Side-chain replacements in a nanobody directed at a bacterial HNH nuclease domain-containing protein

The starting design is a 118-residue nanobody (VHH) that sits across a long loop and the neighboring strands of a bacterial HNH nuclease domain-containing protein. All structures and outcomes described here are computed, and none has been measured.

Target sequence: MSYSNETIQRVWNKATIVAGYDSSLWRQDQCGAWIYRHSYGLTSEHGWELDHITPKSKGGSDLLSNLRALHWQNNRSKSDGRLVCVVP

Starting nanobody: EVQLVESGGGLVQPGGSLRLSCAASGYSISGYLMGWYRQAPGKGREFVAAIDSRGRTNYADSVKGRFTISRDNSKNTVYLQMNSLRAEDTAVYYCAALLGRGPGELYWGQGTQVTVSS

This is the structural model for those sequences.
Amino acid sequence: MSYSNETIQRVWNKATIVAGYDSSLWRQDQCGAWIYRHSYGLTSEHGWELDHITPKSKGGSDLLSNLRALHWQNNRSKSDGRLVCVVP
Amino acid sequence: EVQLVESGGGLVQPGGSLRLSCAASGYSISGYLMGWYRQAPGKGREFVAAIDSRGRTNYADSVKGRFTISRDNSKNTVYLQMNSLRAEDTAVYYCAALLGRGPGELYWGQGTQVTVSS
């Protein structure tokens, strides 16, 4: 993991806010999986990672617009670069 | 009842070391994310370190390379080894447990004071 904390925070800020929960600590990825801000890079129950929406192998950039937060299980379940939601 | 009890705080000179302990009772820490937070006078609570059930760790930038979180599930205890202490590390240090499968409650200890002063 080579991303700065600033980049990690900016990608976190793109994740889904859920009313009734502290958005600085809890958000959801685009599959609806709960992610915990301080579990970045961990494979805990709410662990999450940065993902390139368009893979670099297909010309995807490192710009913030091409980065998303994914629960680690959703990130590692991708098929041919395509997101396959396995959690929730 | 879940209880987290921190110990090991104290007064130490800059450059010194301390080891904090967090003894958990009423619940097994196995399988759960554990962490340390701190609160300096006049400031909000700040993340310090987390360790998952597999022993993987995450650190705040301000402590990375100087602090080490660890766990001993057989003793139901989490540790924070603090080296190369600086004045800005002065704070009350809280052990935290993240319980539950959803966005659950963080459980907190009572805190232990760490003071770094010449």

Residues are numbered sequentially along each chain, not by an antibody scheme. CDR2 follows the target loop: binder D52 and N58 lie against target L42 and hydrogen bond to the loop backbone, while binder R56 hydrogen bonds to target T43. In CDR3, L98 rests on target W26, Y36 and H46, P103 rests on target Y21, W26 and W34, and R101 forms a salt bridge with target E45. L33 of CDR1 touches target Y36 and S44, and framework residues Y37 and F47 meet target Y36 and H38, respectively.

Each variant is compared with the parent sequence, the best design up to that point. All replacements are in the binder.

(1) D52Q/G104I is predicted to be strongly deleterious, and the variant has no reliable docked structure. In the parent, D52 lies against target L42 and hydrogen bonds to the T43 backbone, while G104 in CDR3 only grazes target W26. Glutamine is longer and uncharged, and isoleucine restricts a flexible backbone position, so either could be responsible. The parent is kept.

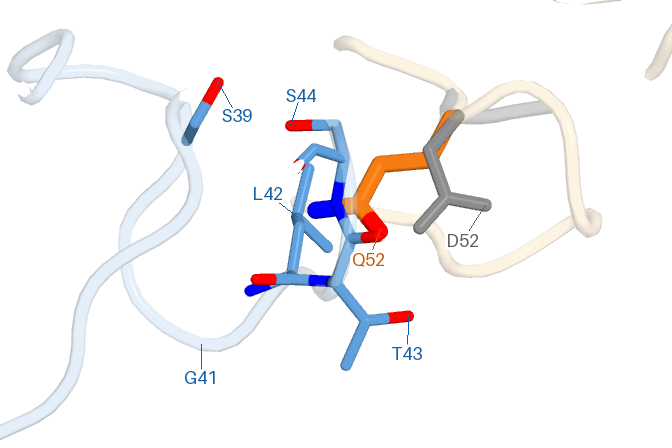
D52Q laid onto the parent's pose near target S39, G41, L42, T43 and S44, with the old side chain gray, the new one orange and target residues blue. Only one of the repeated predictions is pictured each time, with dashes for its possible hydrogen bonds; only those that persist from model to model count as bonds in the text.

(2) L33I/R56K is predicted to be neutral. I33 gives up target Y36, keeps S44 and picks up S39 and L42. K56 hydrogen bonds to the backbone of target G41 instead of to T43, and binder N58 loses its contact with target L42. The gains and losses may roughly cancel, and neither replacement is retained.

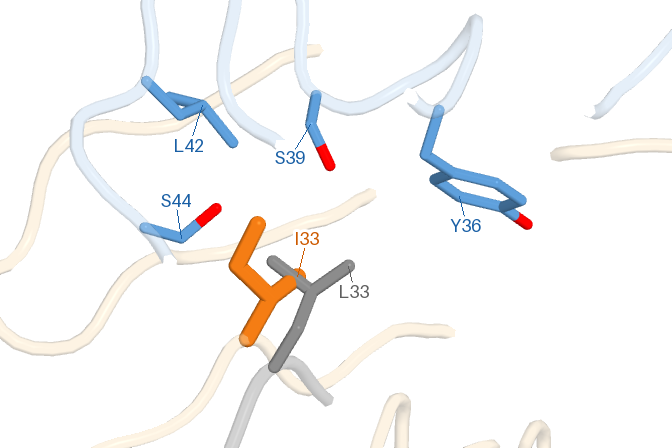
L33I with target Y36, S39, L42 and S44.

(3) E105K, in CDR3, is predicted to leave the stability of the complex essentially unchanged. Neither glutamate nor lysine makes a lasting contact with the target, which probably explains why a full charge reversal matters so little. The starting design remains the parent.

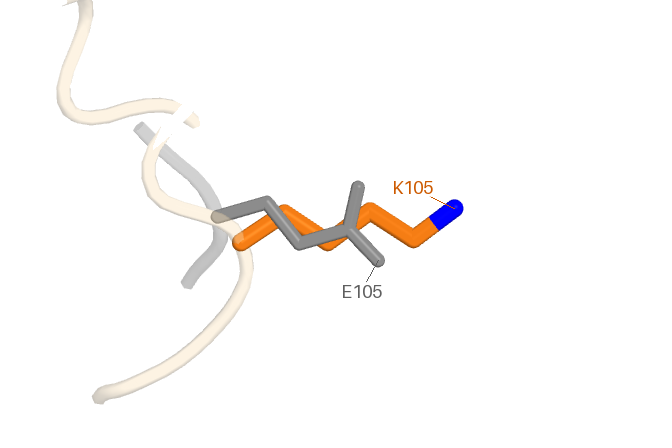
E105K, with no target residue close enough to be drawn.

(4) L99I/E105K is predicted to be beneficial and becomes the parent sequence. Neither CDR3 position has a steady target contact before or after. Elsewhere, the backbone of binder G102 gains a hydrogen bond to target W34, and binder N58 loses one to the backbone of target Y40. Since E105K alone is neutral, the benefit likely comes from L99I or from the pairing, perhaps because a β-branched residue adjusts the shape of CDR3.

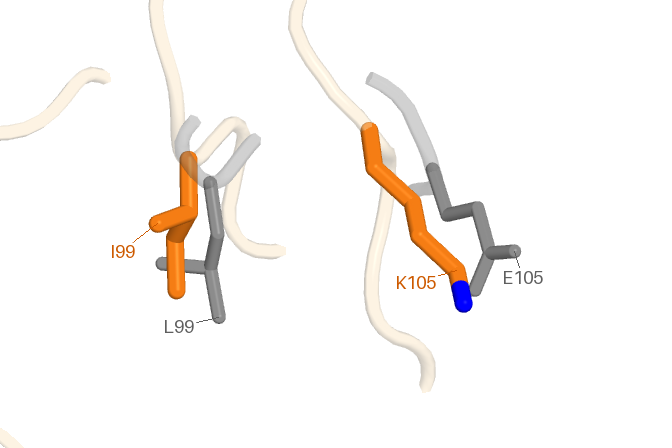
L99I/E105K, with no target residue near enough to be shown.

(5) N58D/P103M is predicted to destabilize the complex severely, leaving no dependable pose. Parent N58 hydrogen bonds to the backbone of target H38, and aspartate lacks its side-chain donor. P103 sets a rigid ring against target Y21, W26 and W34, whereas methionine is long and flexible. The two effects cannot be separated, and both replacements are dropped.

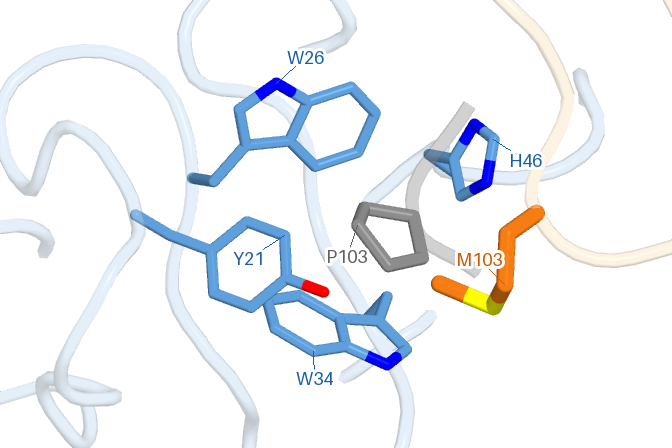
P103M laid onto the parent's pose, with target Y21, W26, W34 and H46.

(6) For G100A/P103D, the prediction is strongly deleterious, and the binder cannot be placed with confidence. Parent G100 only brushes target E45 and H46. Aspartate at 103 would bring a charge to the three target aromatic rings that proline contacts, a plausible penalty, although alanine at 100 may also constrain CDR3. The parent stands.

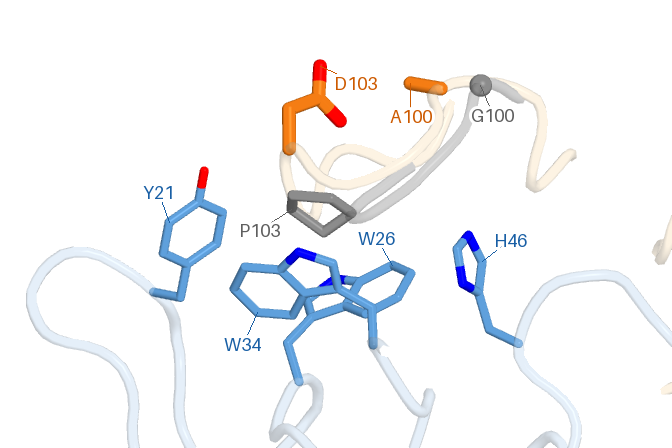
P103D and G100A with target Y21, W26, W34 and H46.

(7) L33V/L106Y is predicted to destabilize the complex greatly, and no trustworthy pose emerges. In the parent, both L33 and the CDR3 residue L106 lean on target Y36. Valine shortens one contact surface, while tyrosine adds bulk and a hydroxyl to the other. Which matters more is unresolved, and the pair is discarded.

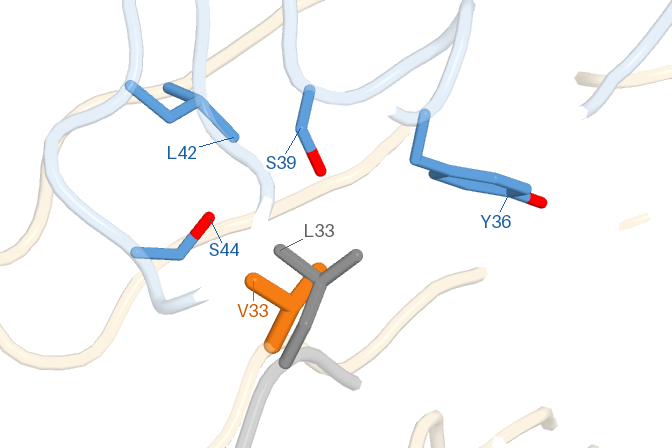
L33V with target Y36, S39, L42 and S44.

(8) L106F is predicted to stabilize the complex and is carried forward. Like leucine, phenylalanine rests on target Y36, but its flat ring may cover that tyrosine better. Binder D52 gains a further hydrogen bond to target T43, binder R56 settles against T43, and binder L98 contacts target H46, although binder L33 loses Y36. Aromatic bulk is thus acceptable at 106, which suggests that the trouble in variant 7 lies with the hydroxyl, V33 or the combination.

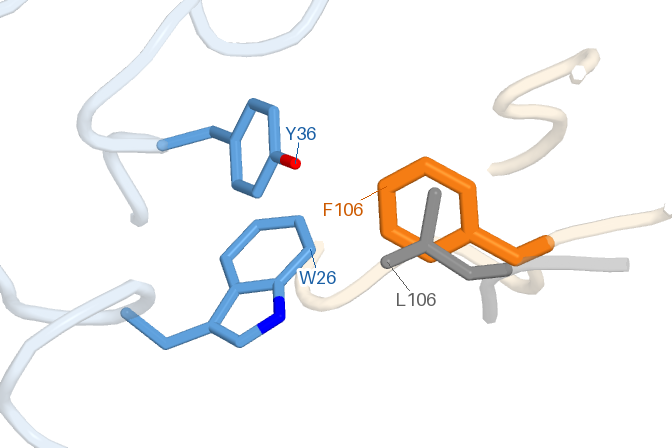
L106F with target W26 and Y36.

(9) D52E is predicted to be strongly deleterious and yields no reliable pose. Parent D52 contacts target L42 and hydrogen bonds to both the backbone and side chain of T43. Glutamate keeps the charge but adds a methylene, so the carboxylate probably overshoots these partners. Aspartate is retained.

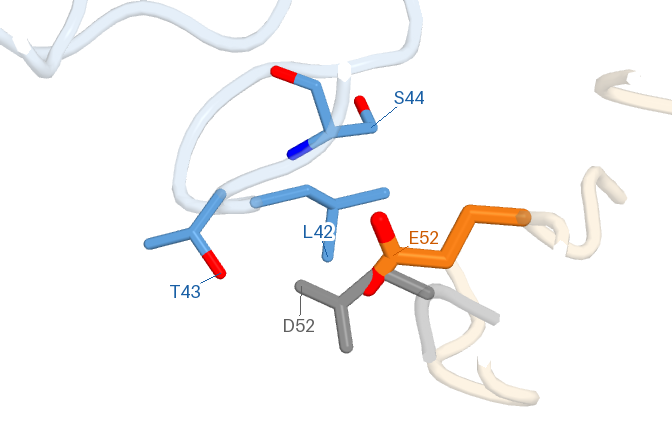
D52E with target L42, T43 and S44.

(10) S53D/R54G, in CDR2, is predicted to be beneficial, and both replacements enter the parent sequence. Position 53 has no steady target contact with either residue, and glycine removes the marginal contact of R54 with target T43. The contacts do not explain the gain. A more favorable CDR2 turn or reduced positive charge is possible, but neither replacement is tested alone.

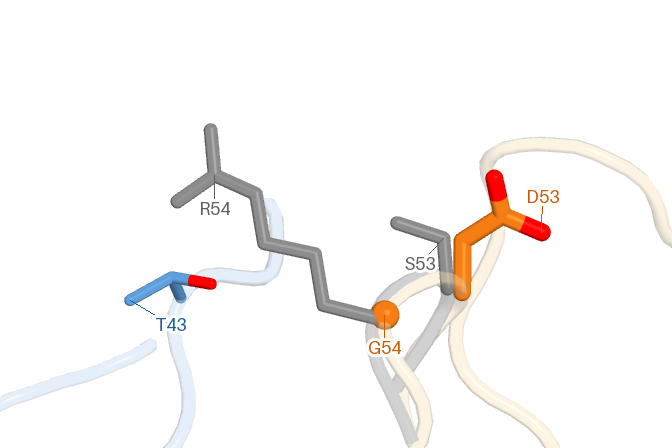
R54G and S53D with target T43.

(11) L98F is predicted to destabilize the complex substantially and is not kept. Leucine touches target W26, Y36 and H46, whereas phenylalanine keeps only the first two, and the hydrogen bond from binder G102 to target W34 disappears. New contacts of binder L33 with target Y36 and binder N58 with the target Y40 backbone do not compensate. The larger ring may displace CDR3 from a site already well filled.

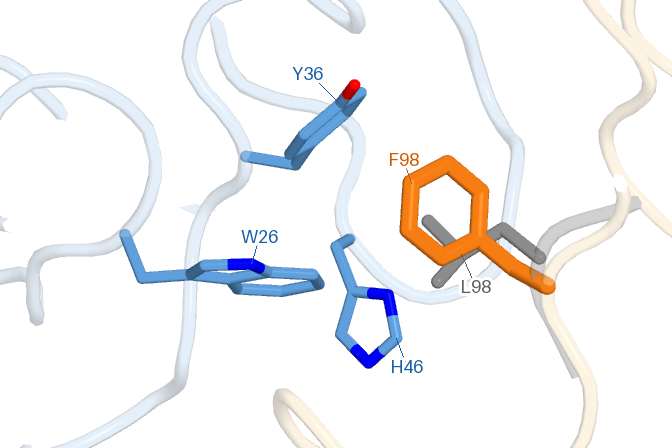
L98F with target W26, Y36 and H46.

(12) With L33T/G100Y, the predicted effect is strongly deleterious. T33 hydrogen bonds to target S44, which leucine simply rested against. Y100, like glycine, barely reaches target E45 and H46, and binder G102 loses its bond to target W34. The cost could reflect less nonpolar surface at 33, a CDR3 distorted by the loss of glycine, or both. The parent is unchanged.

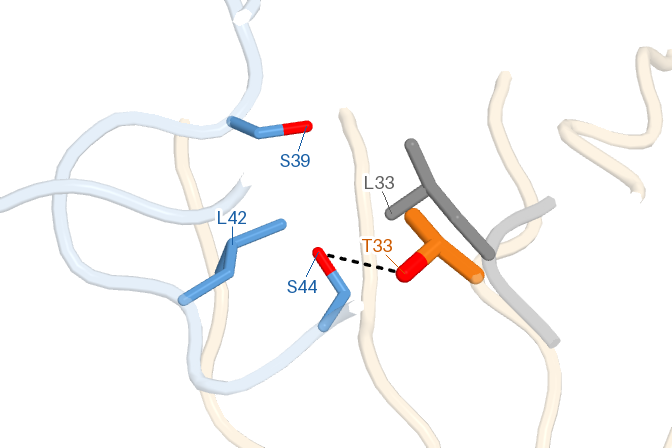
L33T with target S39, L42 and S44.

(13) R56Y is predicted to destabilize the complex markedly. Arginine lies along target T43, whereas tyrosine makes only a glancing contact with target L42. Together with the tolerance of lysine in variant 2, this suggests that a long, flexible, basic side chain suits this edge of the loop better than a rigid ring. R56 stays.

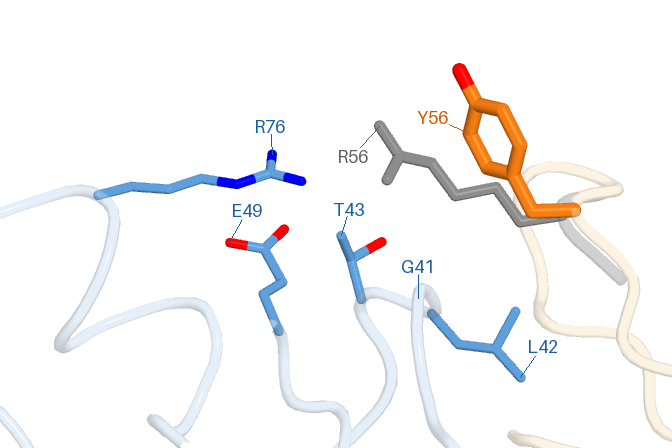
R56Y with target G41, L42, T43, E49 and R76.

(14) F106I is predicted to be deleterious. Isoleucine still contacts target Y36, but two contacts that arrived with phenylalanine are lost: binder R56 on target T43 and binder L98 on target H46. Binder Y37 now touches target H38, and R56 bonds to the backbone of target G41. The aromatic ring appears to seat the interface better than either aliphatic residue, and F106 is kept.

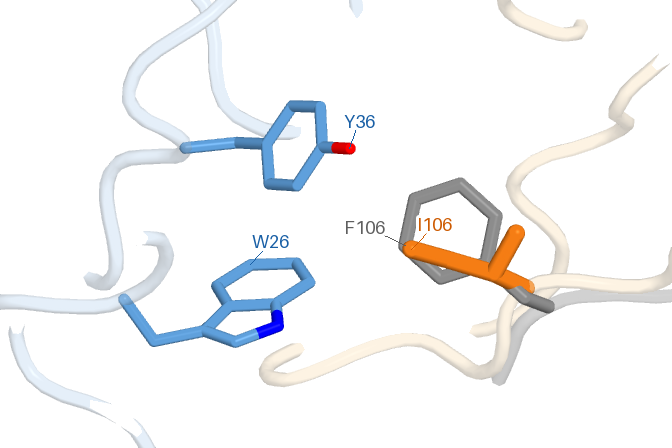
F106I with target W26 and Y36.

(15) L33F is predicted to be beneficial and joins the parent sequence. Leucine at this stage touches only target S44, while phenylalanine trades that contact for Y36 and L42. The larger ring probably bridges the two nonpolar surfaces, one on a target strand and the other on the loop.

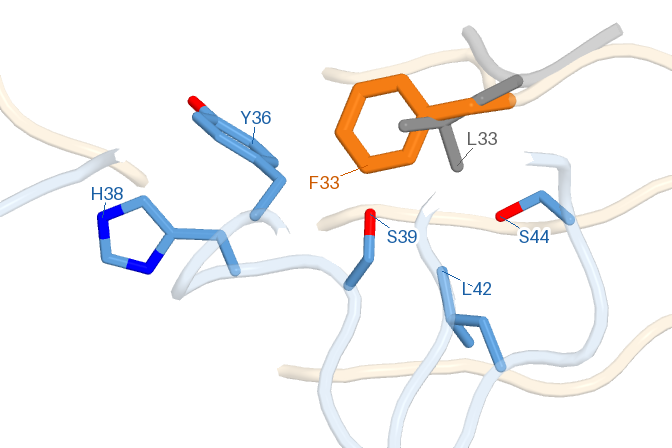
L33F with target Y36, H38, S39, L42 and S44.

(16) D52N is predicted to destabilize the complex sharply. Asparagine keeps the contact with target L42 and the hydrogen bond to the T43 side chain, but loses the bond to the T43 backbone. Binder R56 also loses its hydrogen bond to T43. Considered with glutamate and glutamine, this implies that the site needs both the short reach and the carboxylate of aspartate, which is retained.

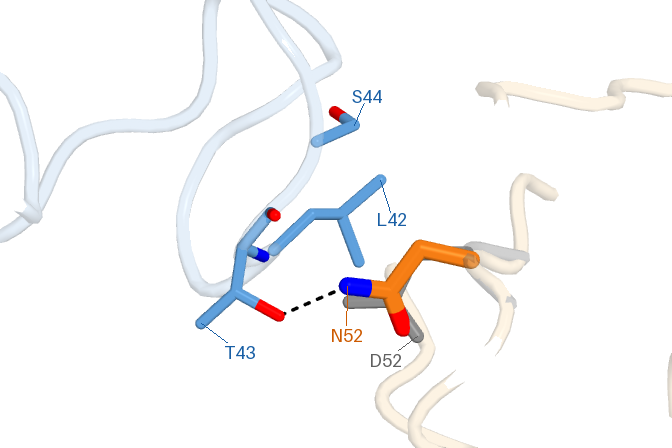
D52N with target L42, T43 and S44.

(17) G100L/G102S is predicted to be deleterious and is not adopted. In the parent, the backbones of G100 and G102 hydrogen bond to target H46 and W34, respectively. L100 only skims H46, and S102 has no lasting target contact. The glycines may permit a CDR3 conformation that presents these backbone groups, though their separate roles are unresolved.

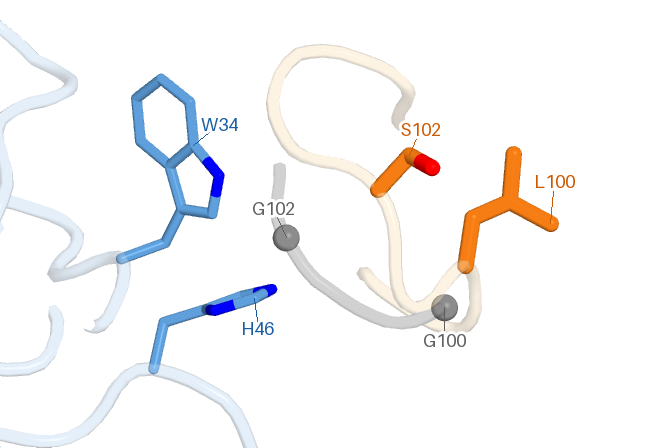
G100L and G102S with target W34 and H46.

The best design overall is variant 15, which carries L33F/S53D/R54G/L99I/E105K/L106F. Its interface is modelled with confidence, and it is predicted to be far more favorable than the start.

Final nanobody: EVQLVESGGGLVQPGGSLRLSCAASGYSISGYFMGWYRQAPGKGREFVAAIDDGGRTNYADSVKGRFTISRDNSKNTVYLQMNSLRAEDTAVYYCAALIGRGPGKFYWGQGTQVTVSS

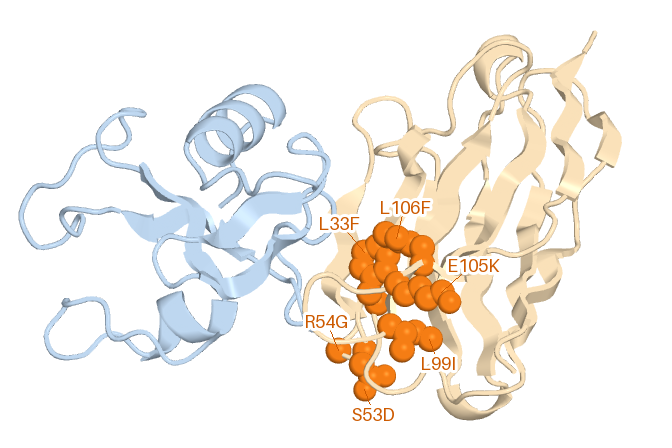
The whole final complex, with the target pale blue, the binder pale orange and side chains that differ from the start as orange spheres.

Against this target, the predictions favor nonpolar cover for its aromatic residues and precise polar contacts to its H38–H46 loop. Target Y36 is best served by phenylalanine at binder positions 33 and 106, with F33 also reaching target L42. Position 98 favors leucine over phenylalanine among target W26, Y36 and H46. On the loop, target T43 calls for aspartate at binder position 52 and a long basic residue, here arginine, at 56.

The predictions also favor keeping binder N58 on the target H38 backbone, P103 against target Y21, W26 and W34, and the glycines at 100 and 102, although these are changed only in pairs. Binder positions 53, 54, 99 and 105 lack steady target contacts and accept change. The clearest things to avoid are lengthening or neutralizing D52, placing an aromatic ring at 56 or 98, and returning to an aliphatic side chain at 106.